Scientist: The target is YcgR from Caldanaerobius, a flagellar brake protein that binds c-di-GMP, and the binder is an antibody Fv.

Target: MDLTVGERLEISFEGNTYISQVQDVYDDGRYIISVPISRGYTVFIPLGERLKVRFFRPNGIYEFEAVLDSREKKENVEGLAIRKSGSIIRIQRRAYYRFQTVMDIKYKKNDDEDYRYGIIKDISGGGMRVVVDTALEPDDIIDILLPLGKDELNLKGKVIRSNKLDNGIELGICFINIDKWDREKIIKFIFENQRKRITKG

Starting Fv: VH: EVKLLESGPGLVQPSQTLSLTCTVSGFSLSIYRASWVRQPPGKGLEWIAAILASGNKIYNSALKSRLSINRDTSKSQVFLKMNSLQTEDTAIYFCTRSKIGRFLDYWGPGTMVTVSS VL: DIQMTQSPPSLSASLGDKVTITCQASQDIYYEVAWYQQKPGKAPRQLIRYASKLELGTPSRFSGSGSGRDFSFSISNVASEDIASYYCLQSNGKATFGAGTKLEIK

Where do they meet?

Colleague: On target strands and loops that include Val102, Asp104, Tyr117, Asp133 and Asn167. Numbering is sequential along each chain; binder residues are marked VH or VL, and unmarked ones are the target's. All structures and binding outcomes here are inferred by computation, not measured.

Scientist: Each step is compared with the reference, the best design so far. What about asparagine in place of VH Tyr32 with lysine in place of VL Tyr30?

Colleague: Predicted binding is much weaker. VH Tyr32 hydrogen-bonds to Tyr117, while VL Tyr30 lies along Gln100 to Val102 and hydrogen-bonds to Arg197. The variant cannot be placed reliably. Arg197 might repel the lysine, but neither change is isolated.

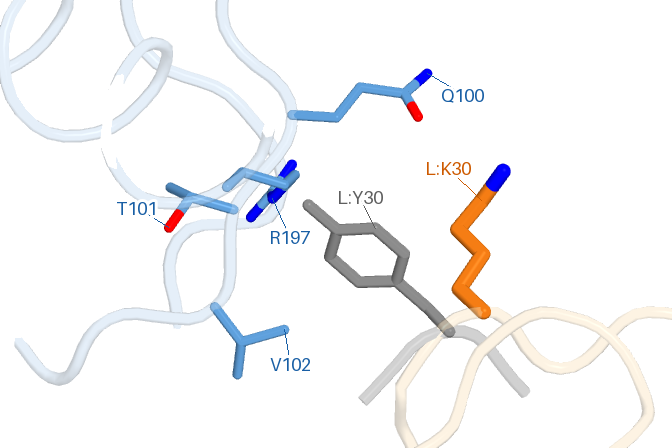
Lysine in place of VL Tyr30 near Gln100 and Arg197, with the old side chain gray, the new orange and target residues blue. Only one of the repeated predictions is pictured each time, with dashes for its possible hydrogen bonds; the text goes by what most predictions agree on, which may be fewer bonds.

Scientist: And arginine in place of VH Asn56?

Colleague: Predicted binding is improved, making this the reference. In CDR-H2, the asparagine has no lasting contact, whereas arginine hydrogen-bonds to the backbones of Leu165, Asp166 and Gly168. Its reach and multiple donors apparently outweigh the like charge of nearby Lys164. VH Ala53 also gains a backbone hydrogen bond to Asp133.

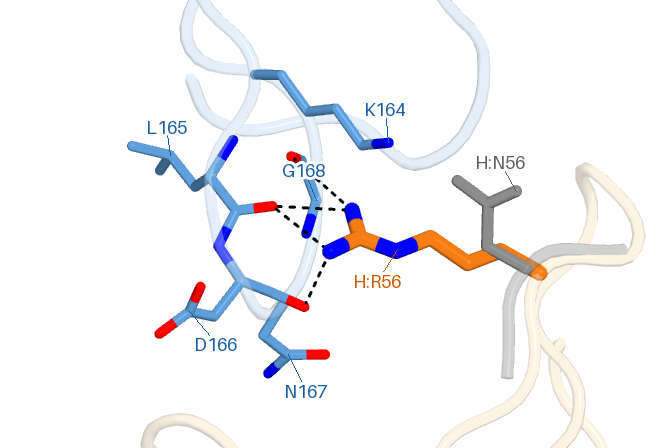
Arginine in place of VH Asn56, beside Lys164 through Gly168.

Scientist: What does histidine in place of VH Arg33 do?

Colleague: Predicted affinity decreases sharply. This CDR-H1 arginine forms a salt bridge with Asp133 and hydrogen bonds with Asn167. Histidine, shorter and mostly neutral, probably cannot span both, and no dependable complex emerges.

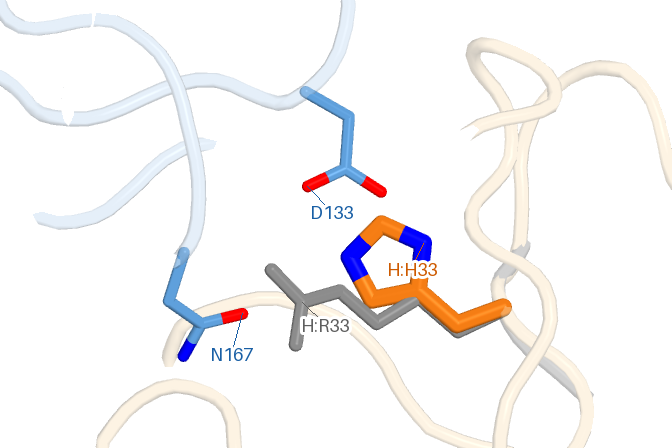
Histidine in place of VH Arg33, overlaid on the reference pose near Asp133 and Asn167.

Scientist: Isoleucine in place of VL Tyr50?

Colleague: It comes out far behind in the prediction. The CDR-L2 tyrosine rests against Val102 and hydrogen-bonds to Asp104. Isoleucine's lack of a hydroxyl may be responsible, though its placement is uncertain.

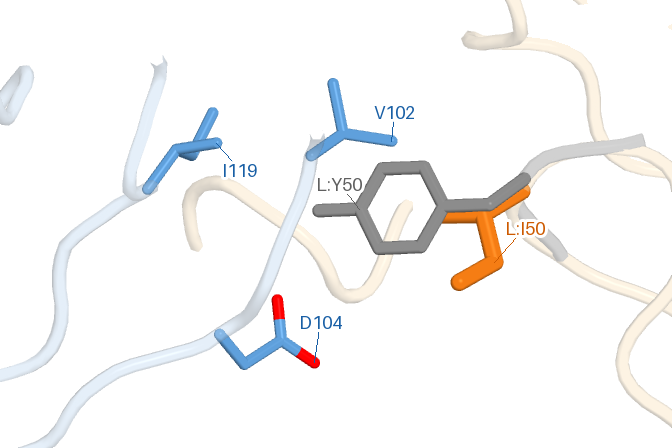
Isoleucine in place of VL Tyr50, overlaid on the reference pose near Val102 and Asp104.

Scientist: How about serine in place of VH Ile100?

Colleague: Predicted binding is greatly reduced. From CDR-H3, isoleucine covers Tyr117, Gly118 and Val131 to Asp133. The variant has no convincing arrangement, perhaps because small, polar serine leaves that surface unfilled.

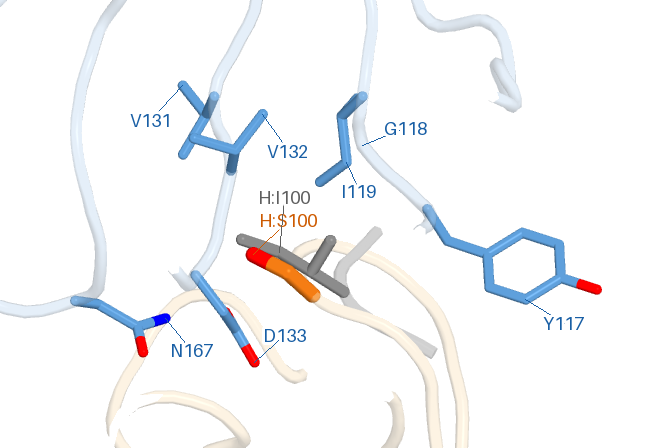
Serine in place of VH Ile100, overlaid on the reference pose near Tyr117 and Val131.

Scientist: Leucine in place of VL Tyr30, with proline in place of VL Ala95?

Colleague: Predicted affinity increases, and both changes enter the reference. Leucine keeps only the tyrosine's contact with Thr101, but neighbouring VL Tyr31 gains hydrogen bonds to Thr101 and the Val102 backbone, and VH Arg56 settles against Lys164. The proline makes no sustained contact and might stiffen CDR-L3. Either change could be responsible.

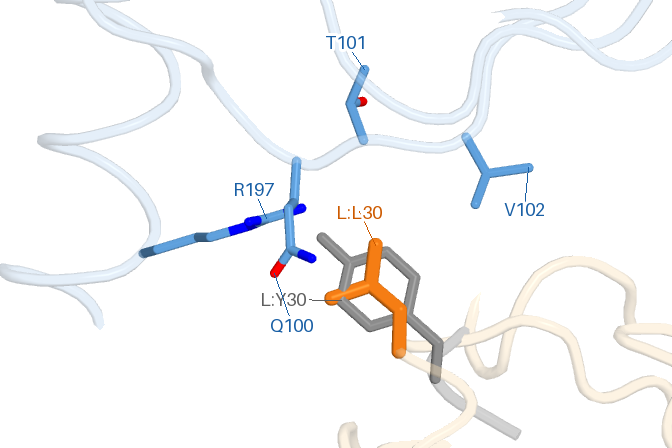
Leucine in place of VL Tyr30, near Thr101 and Val102.

Scientist: What follows from histidine in place of VH Ile58?

Colleague: Much weaker predicted binding. Isoleucine only grazes Asp166 and Asn167. Histidine adds a hydrogen bond to the Asp166 backbone, but VH Ser54 loses its bond to the Asp133 backbone and VH Arg56 its packing against Lys164. The new bond may come at the cost of shifting CDR-H2.

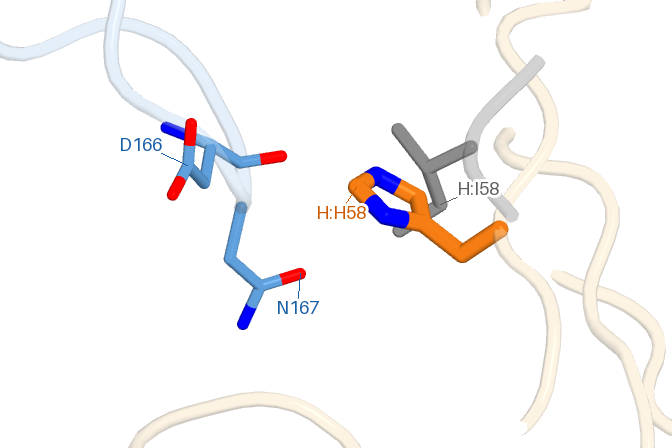
Histidine in place of VH Ile58, beside Asp166 and Asn167.

Scientist: Glutamine in place of VH Arg56, plus tyrosine in place of VH Gly101?

Colleague: The pair comes out behind in the prediction. Tyrosine reaches Ile119, where glycine has no stable contact, but glutamine loses arginine's bonds to the Leu165 and Gly168 backbones. That loss plausibly dominates, though the step doesn't separate them.

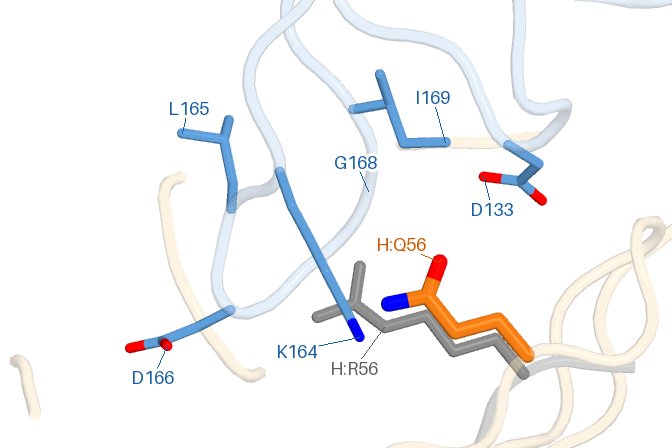
Glutamine in place of VH Arg56, near Lys164, Leu165 and Gly168.

Scientist: And phenylalanine in place of VL Tyr31?

Colleague: Predicted binding is essentially unchanged, so the reference stays. The hydrogen bonds to Thr101 and Val102 disappear, but the ring lies against both, suggesting that packing suffices here.

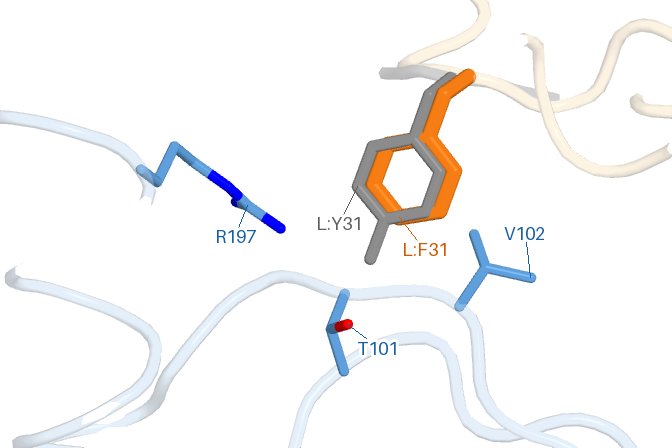
Phenylalanine in place of VL Tyr31, beside Thr101 and Val102.

Scientist: Tyrosine in place of both VH Leu52 and VH Arg56?

Colleague: Predicted affinity decreases steeply. In the reference, leucine touches Asp133 and arginine bonds to the target backbone. Two rings may crowd CDR-H2 while giving up those bonds, but there is no trustworthy structure to confirm it.

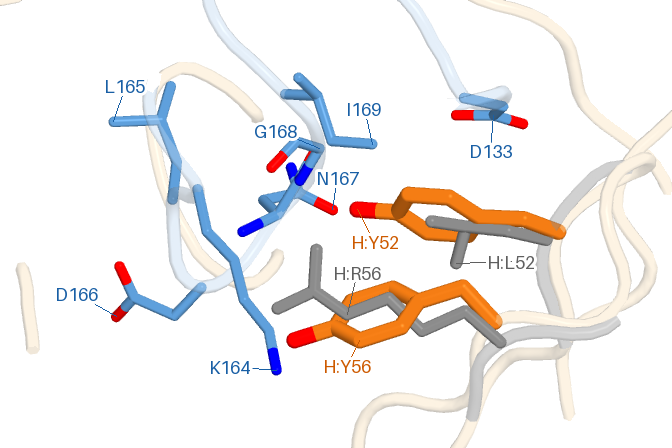
Tyrosines in place of VH Leu52 and VH Arg56, overlaid on the reference pose near Asp133 and Lys164.

Scientist: What about asparagine in place of VH Tyr32, now with arginine in place of VH Lys99?

Colleague: They come out about level in the prediction, and neither is kept. Asparagine loses the contact with Tyr117, while arginine leans on that ring as lysine does. This hints that the VL lysine is the larger problem in the first step, although the arginine could be compensating here.

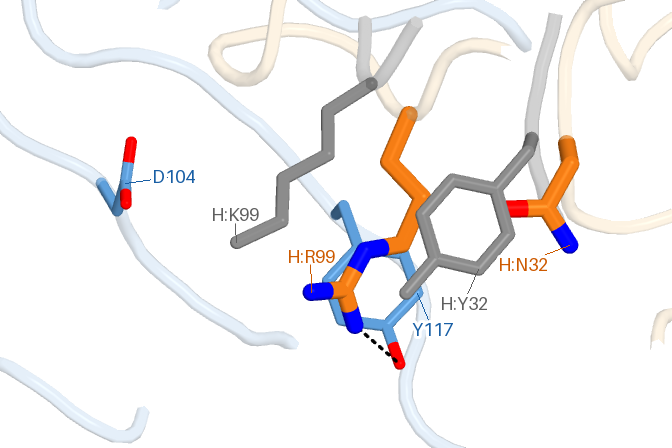
Arginine in place of VH Lys99 and asparagine in place of VH Tyr32, with Asp104 and Tyr117.

Scientist: Phenylalanine in place of VH Arg56?

Colleague: Predicted binding is reduced. The ring still meets Lys164 and removes the like charge, but cannot hydrogen-bond to Leu165 or Gly168. This single change supports those backbone bonds as arginine's contribution.

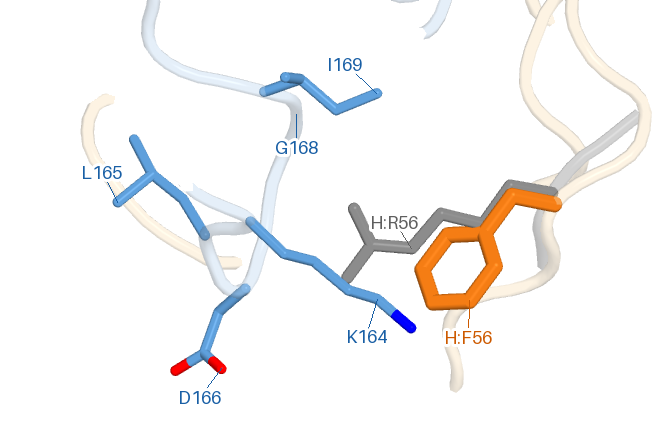
Phenylalanine in place of VH Arg56, near Lys164, Leu165 and Gly168.

Scientist: Methionine in place of VH Ile100, with phenylalanine in place of VL Tyr31?

Colleague: Predicted affinity is about the same, and the reference stands. Methionine keeps Tyr117 and trades isoleucine's other contacts for Asp104, while phenylalanine loses the tyrosine's hydrogen bonds and merely brushes Val102 and Arg197. Another nonpolar side chain seems acceptable at this CDR-H3 position.

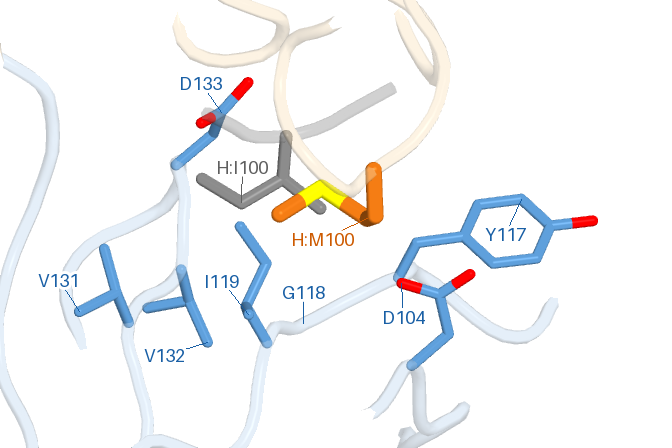
Methionine in place of VH Ile100, near Asp104 and Tyr117.

Scientist: Leucine in place of VH Arg33, with arginine in place of VH Gly101?

Colleague: That comes out far behind in the prediction, with no settled binding geometry. Leucine cannot reproduce the polar links to Asp133 and Asn167, which fits the earlier histidine result there. Replacing a contact-free glycine with a large, charged residue may also cost something.

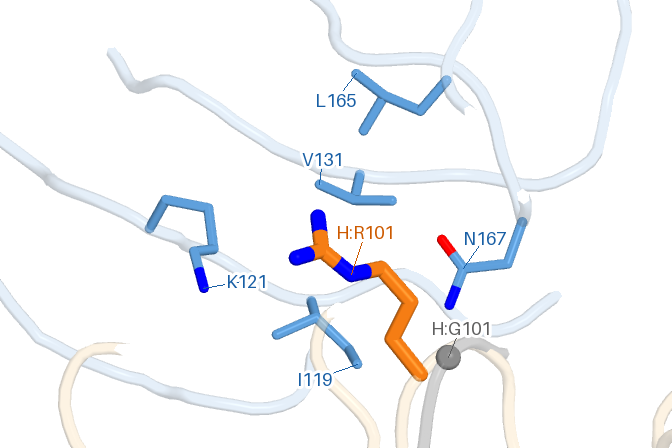
Arginine in place of VH Gly101, near Ile119, Lys121 and Val131.

Scientist: Proline in place of VH Ile100, with phenylalanine in place of VH Gly101?

Colleague: Predicted binding is stronger, and this becomes the reference. Proline retains only the Asp133 contact, but phenylalanine, unlike glycine, nestles against Ile119, Val131, Val132, Asn167 and Gly168. VH Arg33 and VL Gly93 each lose a hydrogen bond to Asn167. The ring may take over the hydrophobic packing while proline shapes the loop, but the credit belongs to the pair.

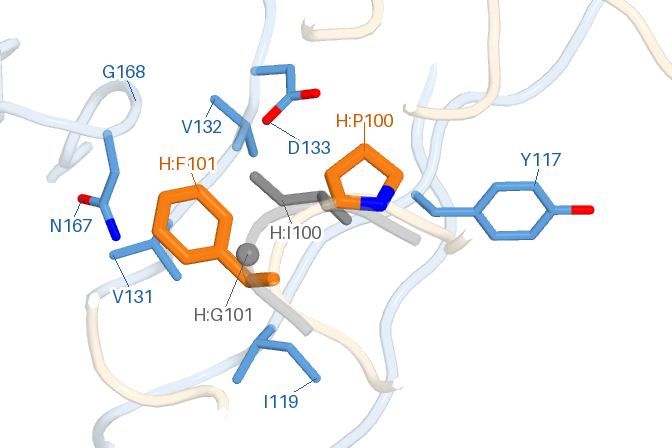
Proline in place of VH Ile100 and phenylalanine in place of VH Gly101, with Ile119, Val131 and Asp133.

Scientist: Glycine in place of VL Leu30, with isoleucine in place of VL Tyr50?

Colleague: Predicted binding is far weaker, and the variant's position is unresolved. Glycine removes the side chain touching Thr101, and isoleucine removes the hydrogen-bond donor for Asp104. The isoleucine is damaging alone in an earlier step, so glycine's share is unclear.

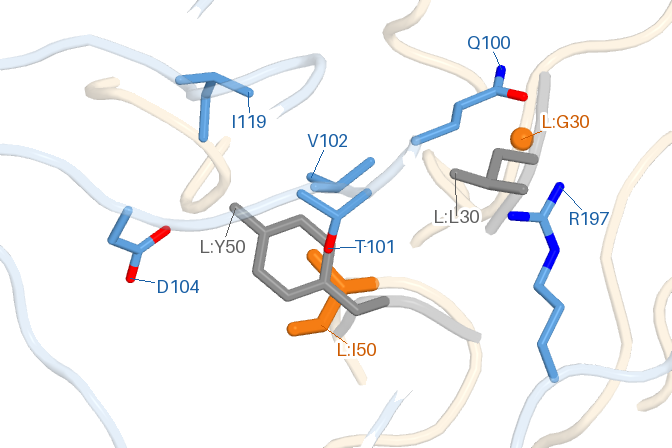
Isoleucine in place of VL Tyr50 and glycine in place of VL Leu30, overlaid on the reference pose near Thr101 and Asp104.

Scientist: Which design is best overall?

Colleague: The one carrying VH Arg56, VH Pro100, VH Phe101, VL Leu30 and VL Pro95. It comes out far ahead of the start in the prediction, with a confidently modelled interface.

Final Fv: VH: EVKLLESGPGLVQPSQTLSLTCTVSGFSLSIYRASWVRQPPGKGLEWIAAILASGRKIYNSALKSRLSINRDTSKSQVFLKMNSLQTEDTAIYFCTRSKPFRFLDYWGPGTMVTVSS VL: DIQMTQSPPSLSASLGDKVTITCQASQDILYEVAWYQQKPGKAPRQLIRYASKLELGTPSRFSGSGSGRDFSFSISNVASEDIASYYCLQSNGKPTFGAGTKLEIK

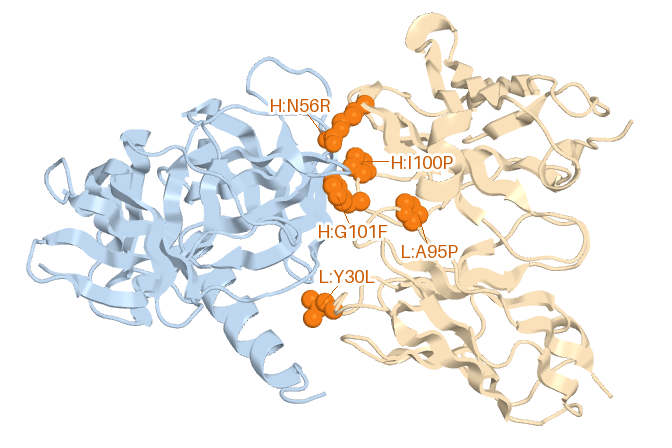
The final complex, with the target pale blue, the binder pale orange and side chains that differ from the start as orange spheres.

Scientist: So what does this target want from a binder?

Colleague: The predictions favor polar anchors around a nonpolar centre. The anchors are VH Arg33 for Asp133, VH Arg56 for the backbone from Leu165 to Gly168, and VL Tyr50 for Val102 and Asp104. At the centre, they favor hydrophobic CDR-H3 residues, best of all VH Pro100 together with VH Phe101, whose ring covers Ile119, Val131 and Val132. The final model also has salt bridges from VH Arg102 to Asp104 and VL Glu32 to Lys121, though no step tests them.

At the edge, VL position 31 accepts tyrosine or phenylalanine, and VL Leu30 is favored alongside VL Pro95. The predictions argue against replacing the anchors, and against serine at VH position 100 or histidine at VH position 58, where an added hydrogen bond comes with lost contacts nearby.